# Editing a minibinder against ribosomal protein uS15

Our target was small ribosomal subunit protein uS15 from Ureaplasma urealyticum serovar 10, or possibly one domain of it.

The target sequence: MAVSKQQKHDLTVKFGGSASNTGKTEVQVAILSAEIDSLTTHMIENKKDKASKRGLYKKVAQRKKLLSYLQRVDIERYRALIKELNLRG

The starting minibinder, 69 residues long: PRPLTEDELDELFFRSIRALLALERLQDGPAFDRVDAAGQRALREGTPEAFHEHLRIVERAERRIARAQ

In silico complex, binder last:
């Protein structure tokens, strides 16, 4: 069980302002962040699952792409998202 | 080169992911892309040479990350 339907719904409302705003960049990044955390836990328990390894690489690259896009087009939204998700160290 | 053991491959995988996340935080796009490409190549090719190259690139990235911190 990766990221649940309810968890995705809650993230969409929190980051998108409504349950229907699933295409908003911040929503996609938030969902990817939860999926990355879930897949990392899964891979610790299931080290031989090559398909999950590929999936984790893909999600990390996807999130970086979306964050780079957001930073380029709207630095204030980018800064707010990074702070909310605690991605900057 | 000798094939990496399963334990070494597992370690390489997690080191690679940790490096990607750190490079993302440092906003080092070129270094991120190098680690990502080497990992994808290693998974696609599956040869000892590709996995050893991936390891070399991850090790270089780890040193770069350490210097930036």
């Amino acid at each position: 069980m990766a990221v649940s339907k309810q968890q995705k719904h809650d993230l969409t409302v929190k980051f998108g302002g409504s349950a229907s705003n699933t295409g908003k960049t911040e929503v996609q990044v938030a969902i990817l962040s939860a999926e990355i955390d879930s897949l990392t836990t899964h891979m610790i328990e299931n080290k031989k699952d090559k398909a999950s390894k590929r999936g984790l690489y893909k999600k990390v690259a996807q999130r970086k792409k979306l964050l780079s896009y957001l930073q380029r087009v709207d630095i204030e939204r980018y800064r707010a998202l990074i702070k909310e998700l605690n991605l900057r160290g | 080169p000798r094939p990496l053991t399963e334990d070494e491959l597992d370690e390489l995988f997690f080191r690679s992911i940790r490096a990607l996340l750190a490079l993302e935080r440092l906003q080092d796009g070129p270094a991120f892309d190098r680690v990502d490409a080497a990992g994808q190549r290693a998974l696609r090719e599956g040869t000892p040479e590709a996995f050893h190259e991936h390891l070399r690139i991850v090790e270089r990235a780890e040193r770069r990350i350490a210097r930036a911190q």

Let's get our bearings. The site was mostly helical, with the target's nonpolar M43, I44, L56, V60 and A61 and aromatic Y57 set among the basic K47, K50, K53, R54, R63 and K64. The binder's first helix laid F13, F14, I17, L20 and L21 against it, flanked by the acidic D10 and E24, while its second helix supplied F32 and L43.

Every structure and binding effect here was computed, not measured.

## 1. L20N and E24R

We began on the first helix, where L20 lay against target Y57 and V60, and E24 formed a salt bridge with target R63. With both replaced, computed binding went down sharply, so the starting design stayed.

The variant had no reliable placement. Lost nonpolar surface and repulsion between arginines could both have contributed.

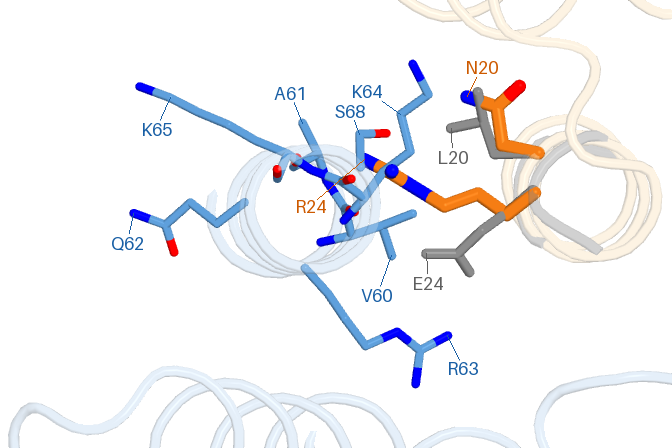
E24R and L20N laid onto the earlier design's pose near target V60 and R63, with old side chains gray, new ones orange and target residues blue. In every panel, a dashed line is a polar contact in that particular model; only those that persist from model to model count as bonds in the text.

## 2. P1Q, P3A and T47S

Next came three loop residues, none in steady contact with the target. Predicted binding was improved, and all three edits were carried forward.

The replacements made no lasting contact either, although binder R25 now rested on target R88. How the edits might have caused that was unclear.

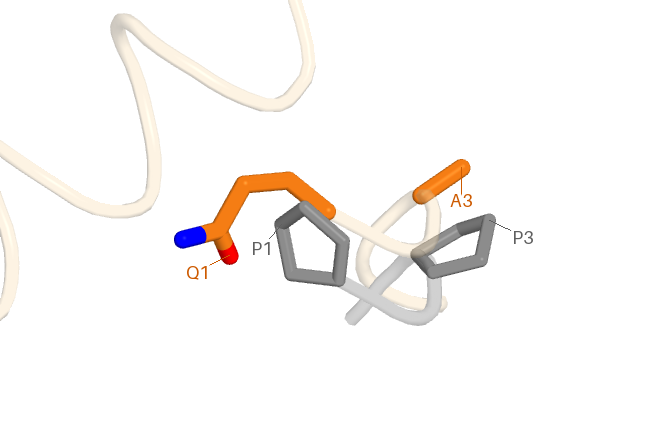
P1Q and P3A, with no target residue close enough to draw.

## 3. L21Y and F32Y

Tyrosines replaced L21, which touched target V60, and F32, which covered target V60, A61 and K64. The pair was predicted to impair binding severely and was dropped.

No convincing complex emerged. Perhaps a ring was too bulky at 21, or the added hydroxyls were costly to bury.

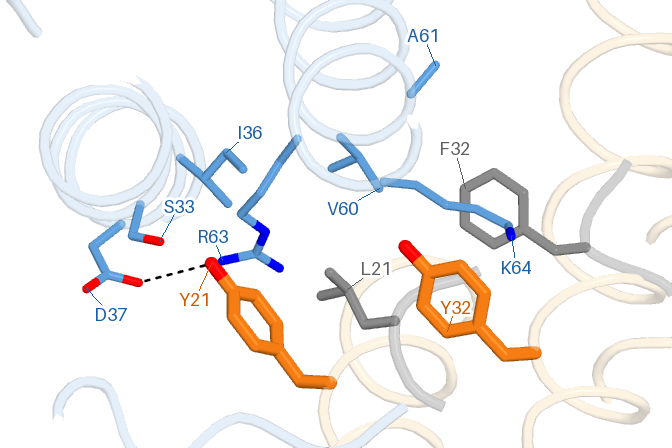
L21Y and F32Y near target I36, V60, A61 and K64.

## 4. L20Q and D36L

Binder L20 sat on target Y57 and V60, while D36, on the second helix, only grazed target Y57 and A61. Computed binding went up, making this the best design so far.

L36 now packed against Y57 and A61, and Q20 kept Y57 alone. Binder Q40 also reached Y57, though binder S16 lost its hydrogen bond, and L21 and R25 their packing. Leucine plausibly suited that nonpolar patch better than aspartate, but the edits were not separated.

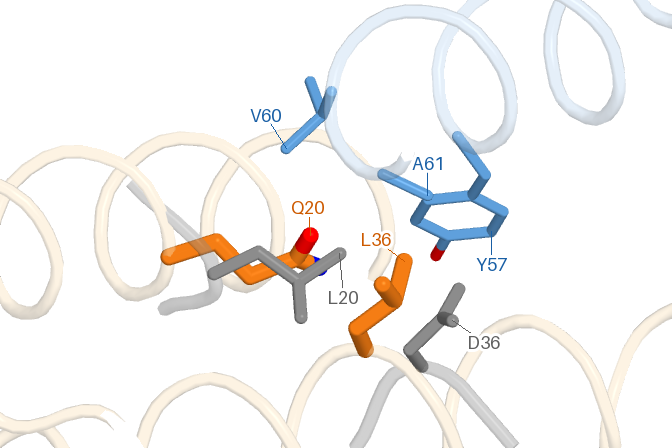
L20Q and D36L beside target Y57, V60 and A61.

## 5. F13E and L36T

Now consider F13, nestled among target M43, K53, L56 and Y57, and the new L36, on target Y57 and A61. Changing both gave what was expected to be a much weaker binder, and neither edit was kept.

The binding arrangement became uncertain, possibly because a charge entered a largely nonpolar pocket while position 36 lost reach.

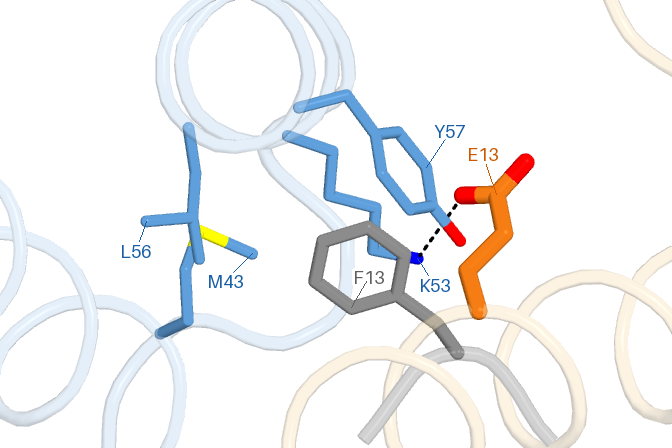
F13E among target M43, K53, L56 and Y57.

## 6. F13Q, F32Y and G39E

This step changed F13 in that pocket, F32 on target V60 and K64, and the second helix's G39, which brushed target Y57. Predicted binding was greatly reduced, and the step 4 design stood.

The binder shifted. Q13 held only Y57, Y32 and E39 merely skimmed K64, and binder D33 lost its salt bridge to K64. New contacts from binder F14, I17 and R18 apparently could not compensate.

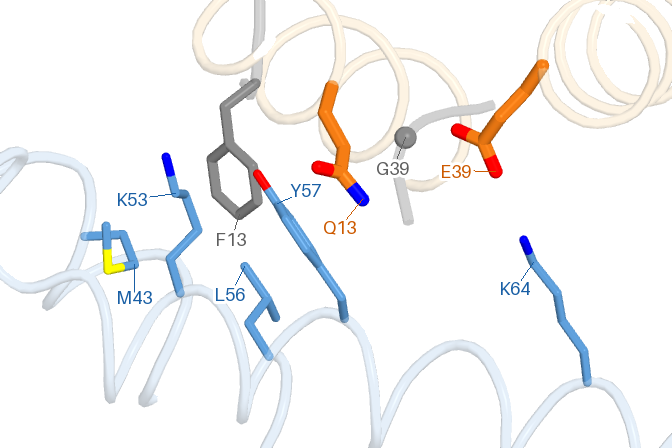
F13Q and G39E with target M43, L56, Y57 and K64.

## 7. L4F and E49A

Neither L4, in a loop, nor E49, on the third helix, touched the target consistently. Predicted binding was essentially unchanged, and the edits were left behind.

F4 and A49 also stayed out of the interface, which probably explained the indifference.

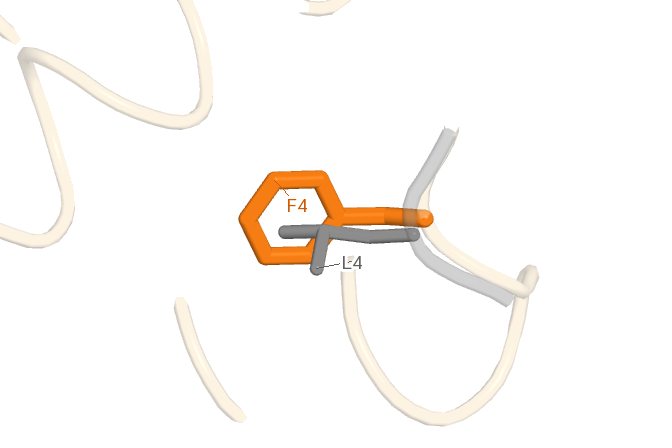
L4F, with no target residue near enough to show.

## 8. L21A and L36D

Alanine replaced L21, by now just brushing target R63, and aspartate returned in place of L36, on target Y57 and A61. Computed binding went down steeply, so both leucines stayed.

No dependable pose remained. Earlier designs had tolerated D36, but alongside L20 and L21, so lacking all three leucines may have removed too much packing.

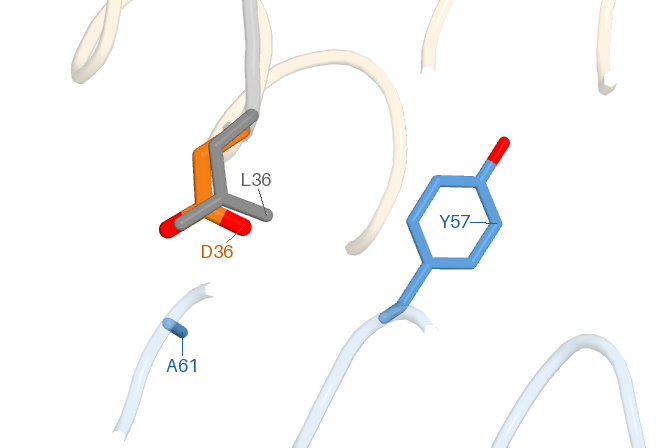
L36D beside target Y57 and A61.

## 9. L36A and Q40W

These residues sat a turn apart on the second helix, L36 against target Y57 and A61, and Q40 against Y57. The edits were predicted to impair binding greatly and were discarded.

W40 spread across target R54, Y57 and K58, while A36 fell out of contact. Notice that new contacts need not pay: a ring lying on flexible, charged side chains may have been a poor trade for the leucine.

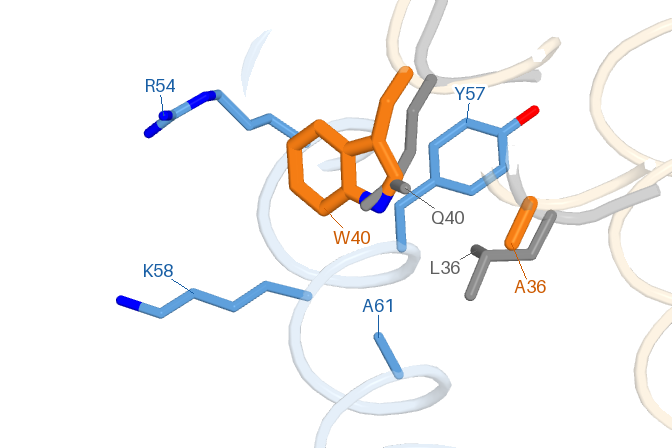
Q40W and L36A with target R54, Y57, K58 and A61.

## 10. F13M and L43M

Methionines replaced F13, in its pocket, and L43, which leaned on target K53, R54 and Y57. The result was expected to be a far weaker binder and was set aside.

M13 lost target M43 and L56, binder M43 kept only target Y57, and binder Q40 came off Y57. Being hydrophobic was seemingly not enough without the shape to fit.

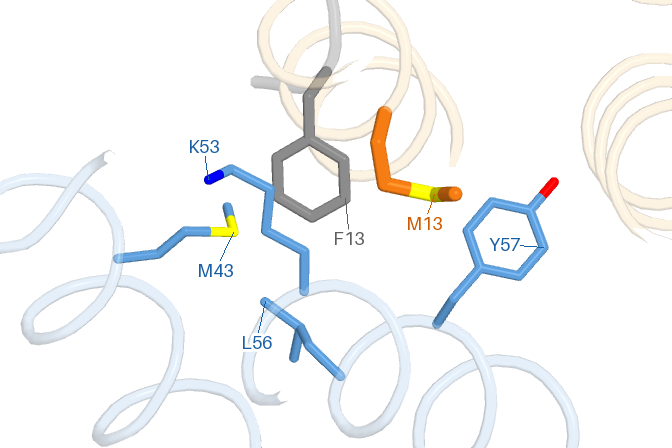
F13M among target M43, K53, L56 and Y57.

## 11. F13M and F14L

The same replacement of the pocket residue F13 came with an edit to F14, which covered target M43 and I44. Predicted binding was again much reduced, and both phenylalanines remained.

L14 preserved its partners, but M13 again missed M43 and L56. Binder D10 also lost its salt bridge to target K50. The repeat cast suspicion on F13M, though it was never tried alone.

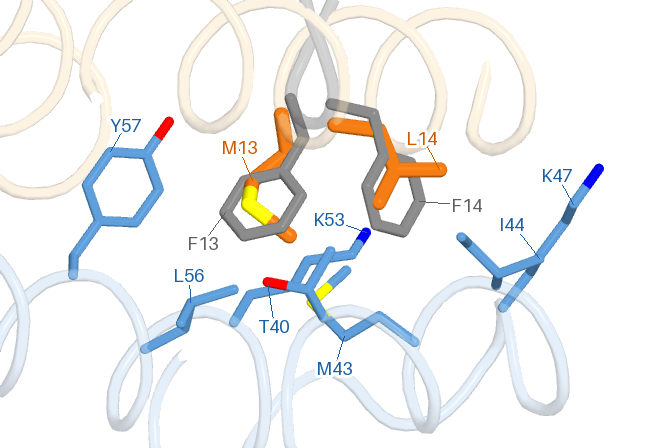
F13M and F14L near target M43, I44, L56 and Y57.

## 12. F13Y and Q20N

Here the pocket ring at 13 gained a hydroxyl, and Q20, resting on target Y57, was shortened. Computed binding went down a long way, and the best design so far held.

Y13 retained target K53, L56 and Y57 and hydrogen-bonded to the K53 backbone, but lost M43. N20 left Y57 and scarcely reached target V60. The new bond probably did not repay the lost packing.

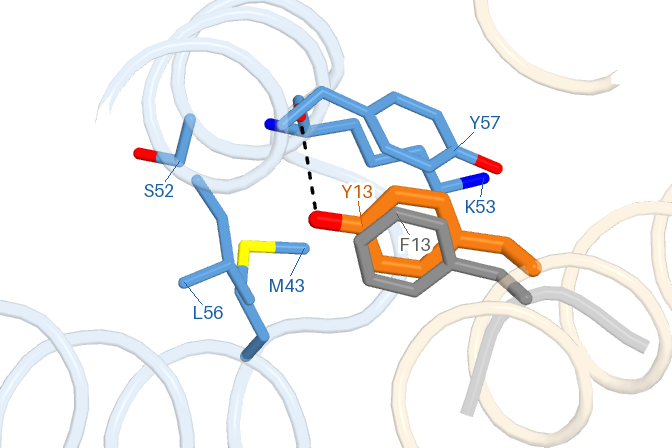
F13Y with target M43, K53, L56 and Y57.

## 13. D10P, F14I and E24K

Along the first helix, D10 paired with target K50 and K53, F14 touched target M43 and I44, and E24 paired with target R63. Replacing all three was predicted to impair binding badly, and none of it was kept.

The binder could not be placed with confidence. Removing acids opposite basic residues was one likely cause, and proline may also have disturbed the helix.

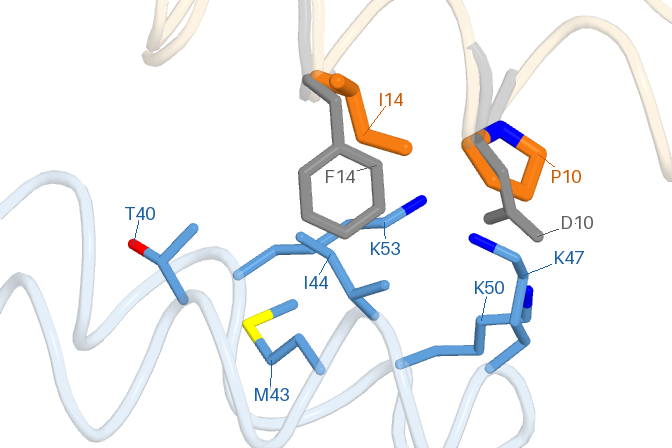
F14I and D10P laid onto the earlier design's pose, near target M43, I44, K50 and K53.

## 14. E6D, F13W and I17V

Each of these first-helix edits changed size within a chemical class. E6 had touched target K50, F13 had filled its pocket, and I17 had met target L56 and Y57. Predicted binding was sharply reduced, and the variant was dropped.

There was no trustworthy complex to inspect. Tryptophan may have crowded the pocket while valine left a gap beside it.

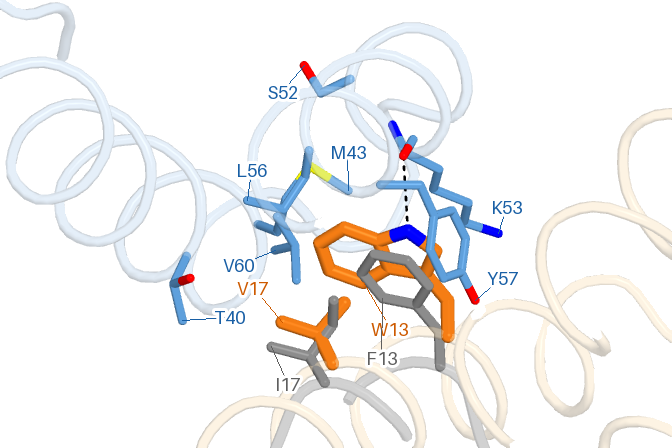
F13W and I17V near target M43, K53, L56 and Y57.

## 15. G29S and L36H

On the second helix, G29 lightly touched target K64, and L36 lay on target Y57 and A61. This variant was expected to be a much weaker binder, leaving the step 4 design in place.

H36 kept the same neighbours, and S29 grazed target K64 and S68. Elsewhere, binder S16, L21 and E24 gained contacts while D10, Q40 and L43 lost some. That mixed picture did not explain so large a drop, though histidine's polarity might have mattered.

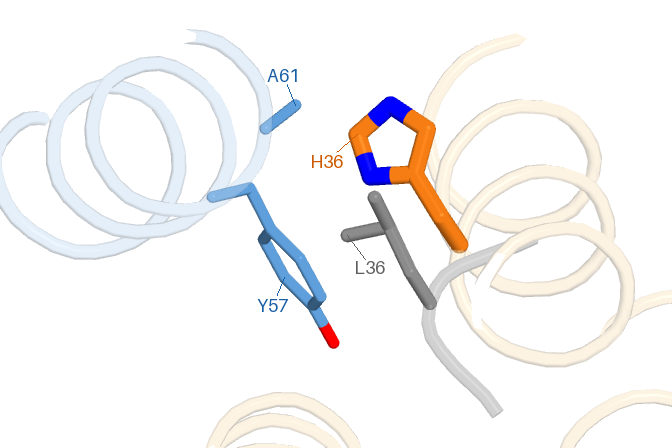
L36H beside target Y57 and A61.

## 16. T5S and Q20L

Serine replaced T5, a loop residue off the interface, and Q20, on target Y57, reverted to leucine. The pair was predicted to improve binding, giving a new best design so far.

S5 stayed out of contact, while L20 reached both Y57 and V60. Binder S16 regained its hydrogen bond to Y57, and binder R25 returned to target R88. Restored nonpolar packing was the likelier cause, suggesting that step 4 had advanced despite L20Q.

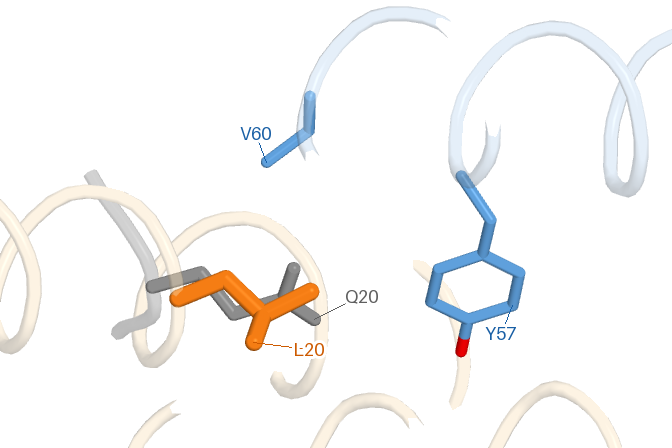
Q20L beside target Y57 and V60.

## 17. I17W and Q40I

Both positions bordered target Y57, and I17 also touched target L56. Computed binding went down heavily, so the step 16 design was retained.

No well-defined pose was found. Tryptophan was plausibly too large for the middle of the interface, although Q40I could have contributed.

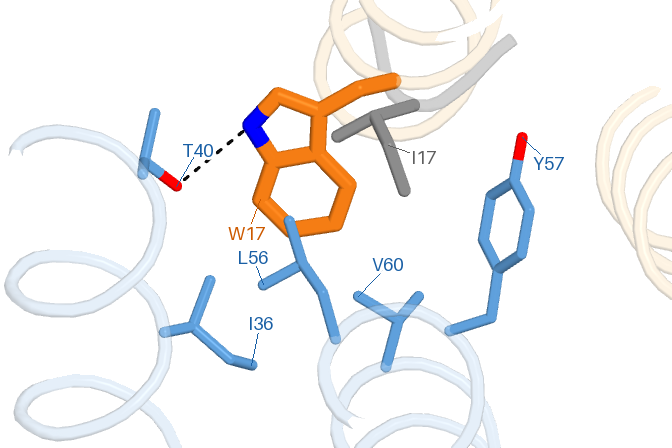
I17W among target T40, L56, Y57 and V60.

## 18. F13L and D33E

Leucine took over F13's pocket, and the second helix's D33, salt-bridged to target K64, grew by a carbon. Predicted binding was reduced, though less than in other steps involving F13, and the edits were not adopted.

L13 met target K53, R54 and Y57 but missed M43 and L56, and E33 hardly reached K64. Binder F14 slipped off target I44, and binder D7 replaced D10 in the salt bridge to target K50. Leucine may have been a partial substitute for the ring.

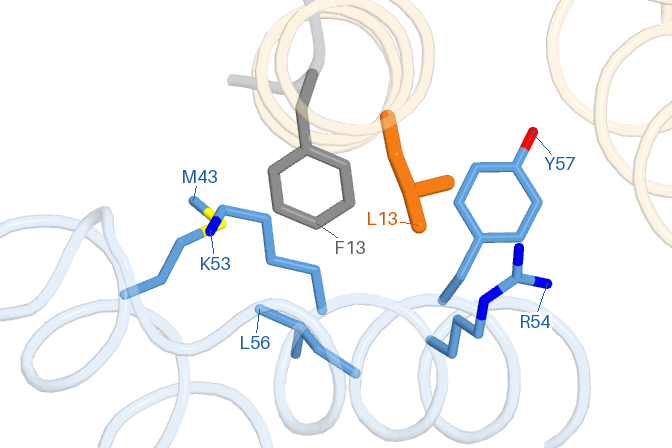
F13L with target M43, K53, R54, L56 and Y57.

## 19. I17L and L21V

I17 lay against target L56 and Y57, while L21 made only glancing contact with target V60 and R63. These conservative swaps were predicted to impair binding greatly and were rejected.

L17 kept the same partners, and V21 had no steady one. The contacts hardly accounted for the size of the effect; finer details of shape may have mattered.

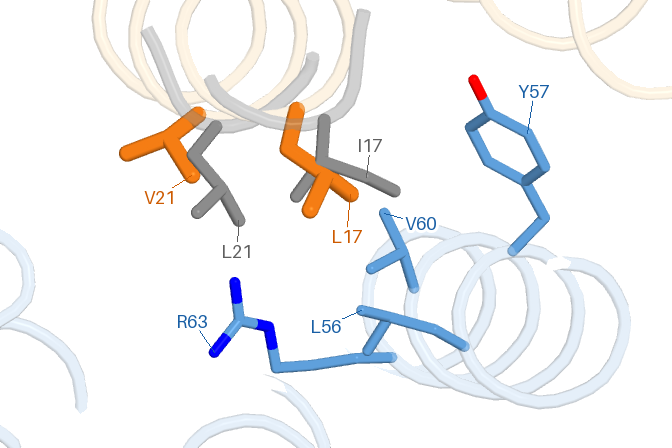
I17L and L21V near target L56, Y57, V60 and R63.

## The final design and what the target wants

The overall best design came from step 16. It carried P1Q, P3A, T5S, D36L and T47S, and was expected to be a far stronger binder than the start, with a confidently predicted interface.

Its sequence: QRALSEDELDELFFRSIRALLALERLQDGPAFDRVLAAGQRALREGSPEAFHEHLRIVERAERRIARAQ

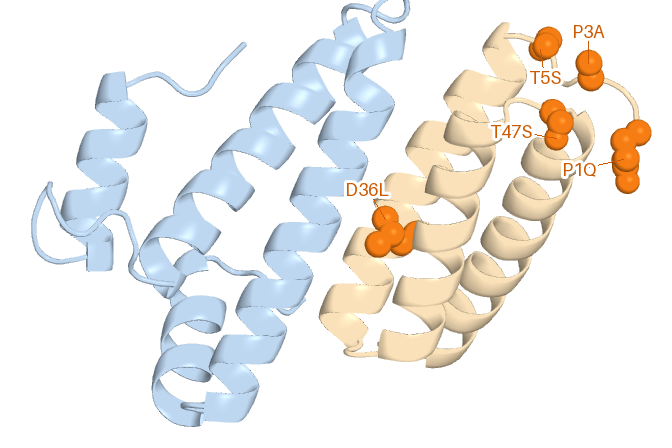
The whole final complex, with the target pale blue, the binder pale orange and side chains that differ from the start as orange spheres.

So what should you take away? Edits always came in groups, so lessons about single positions remain inferences. The predictions favored a close-fitting, largely nonpolar surface around target Y57, built from two binder helices. Phenylalanine at binder position 13 was the only side chain tried there that was modelled reaching both target M43 and L56. Beside it, binder F14 covered target M43 and I44, and I17 met target L56 and Y57. Leucine was favored at 20, spanning target Y57 and V60, and at 36, spanning target Y57 and A61. Binder F32, Q40 and L43 extended the packing, S16 added a hydrogen bond, and every variant lacking L21 fared poorly despite its light contact.

Around that core, the predictions favored acids opposite the target's basic residues: binder D10 with K50 and K53, E24 with R63, and D33 with K64. At the edge, binder R25 lay on target L87 and R88, and Q27 hydrogen-bonded to target Q71 and Y78.

They disfavored combinations that removed or reversed those charges, put charge or extra bulk in the core, reshaped I17, added hydroxyls to the interface rings, or made position 36 smaller or more polar. For strong predicted binding, this target called for snug hydrophobic packing around its Y57, bordered by acidic side chains.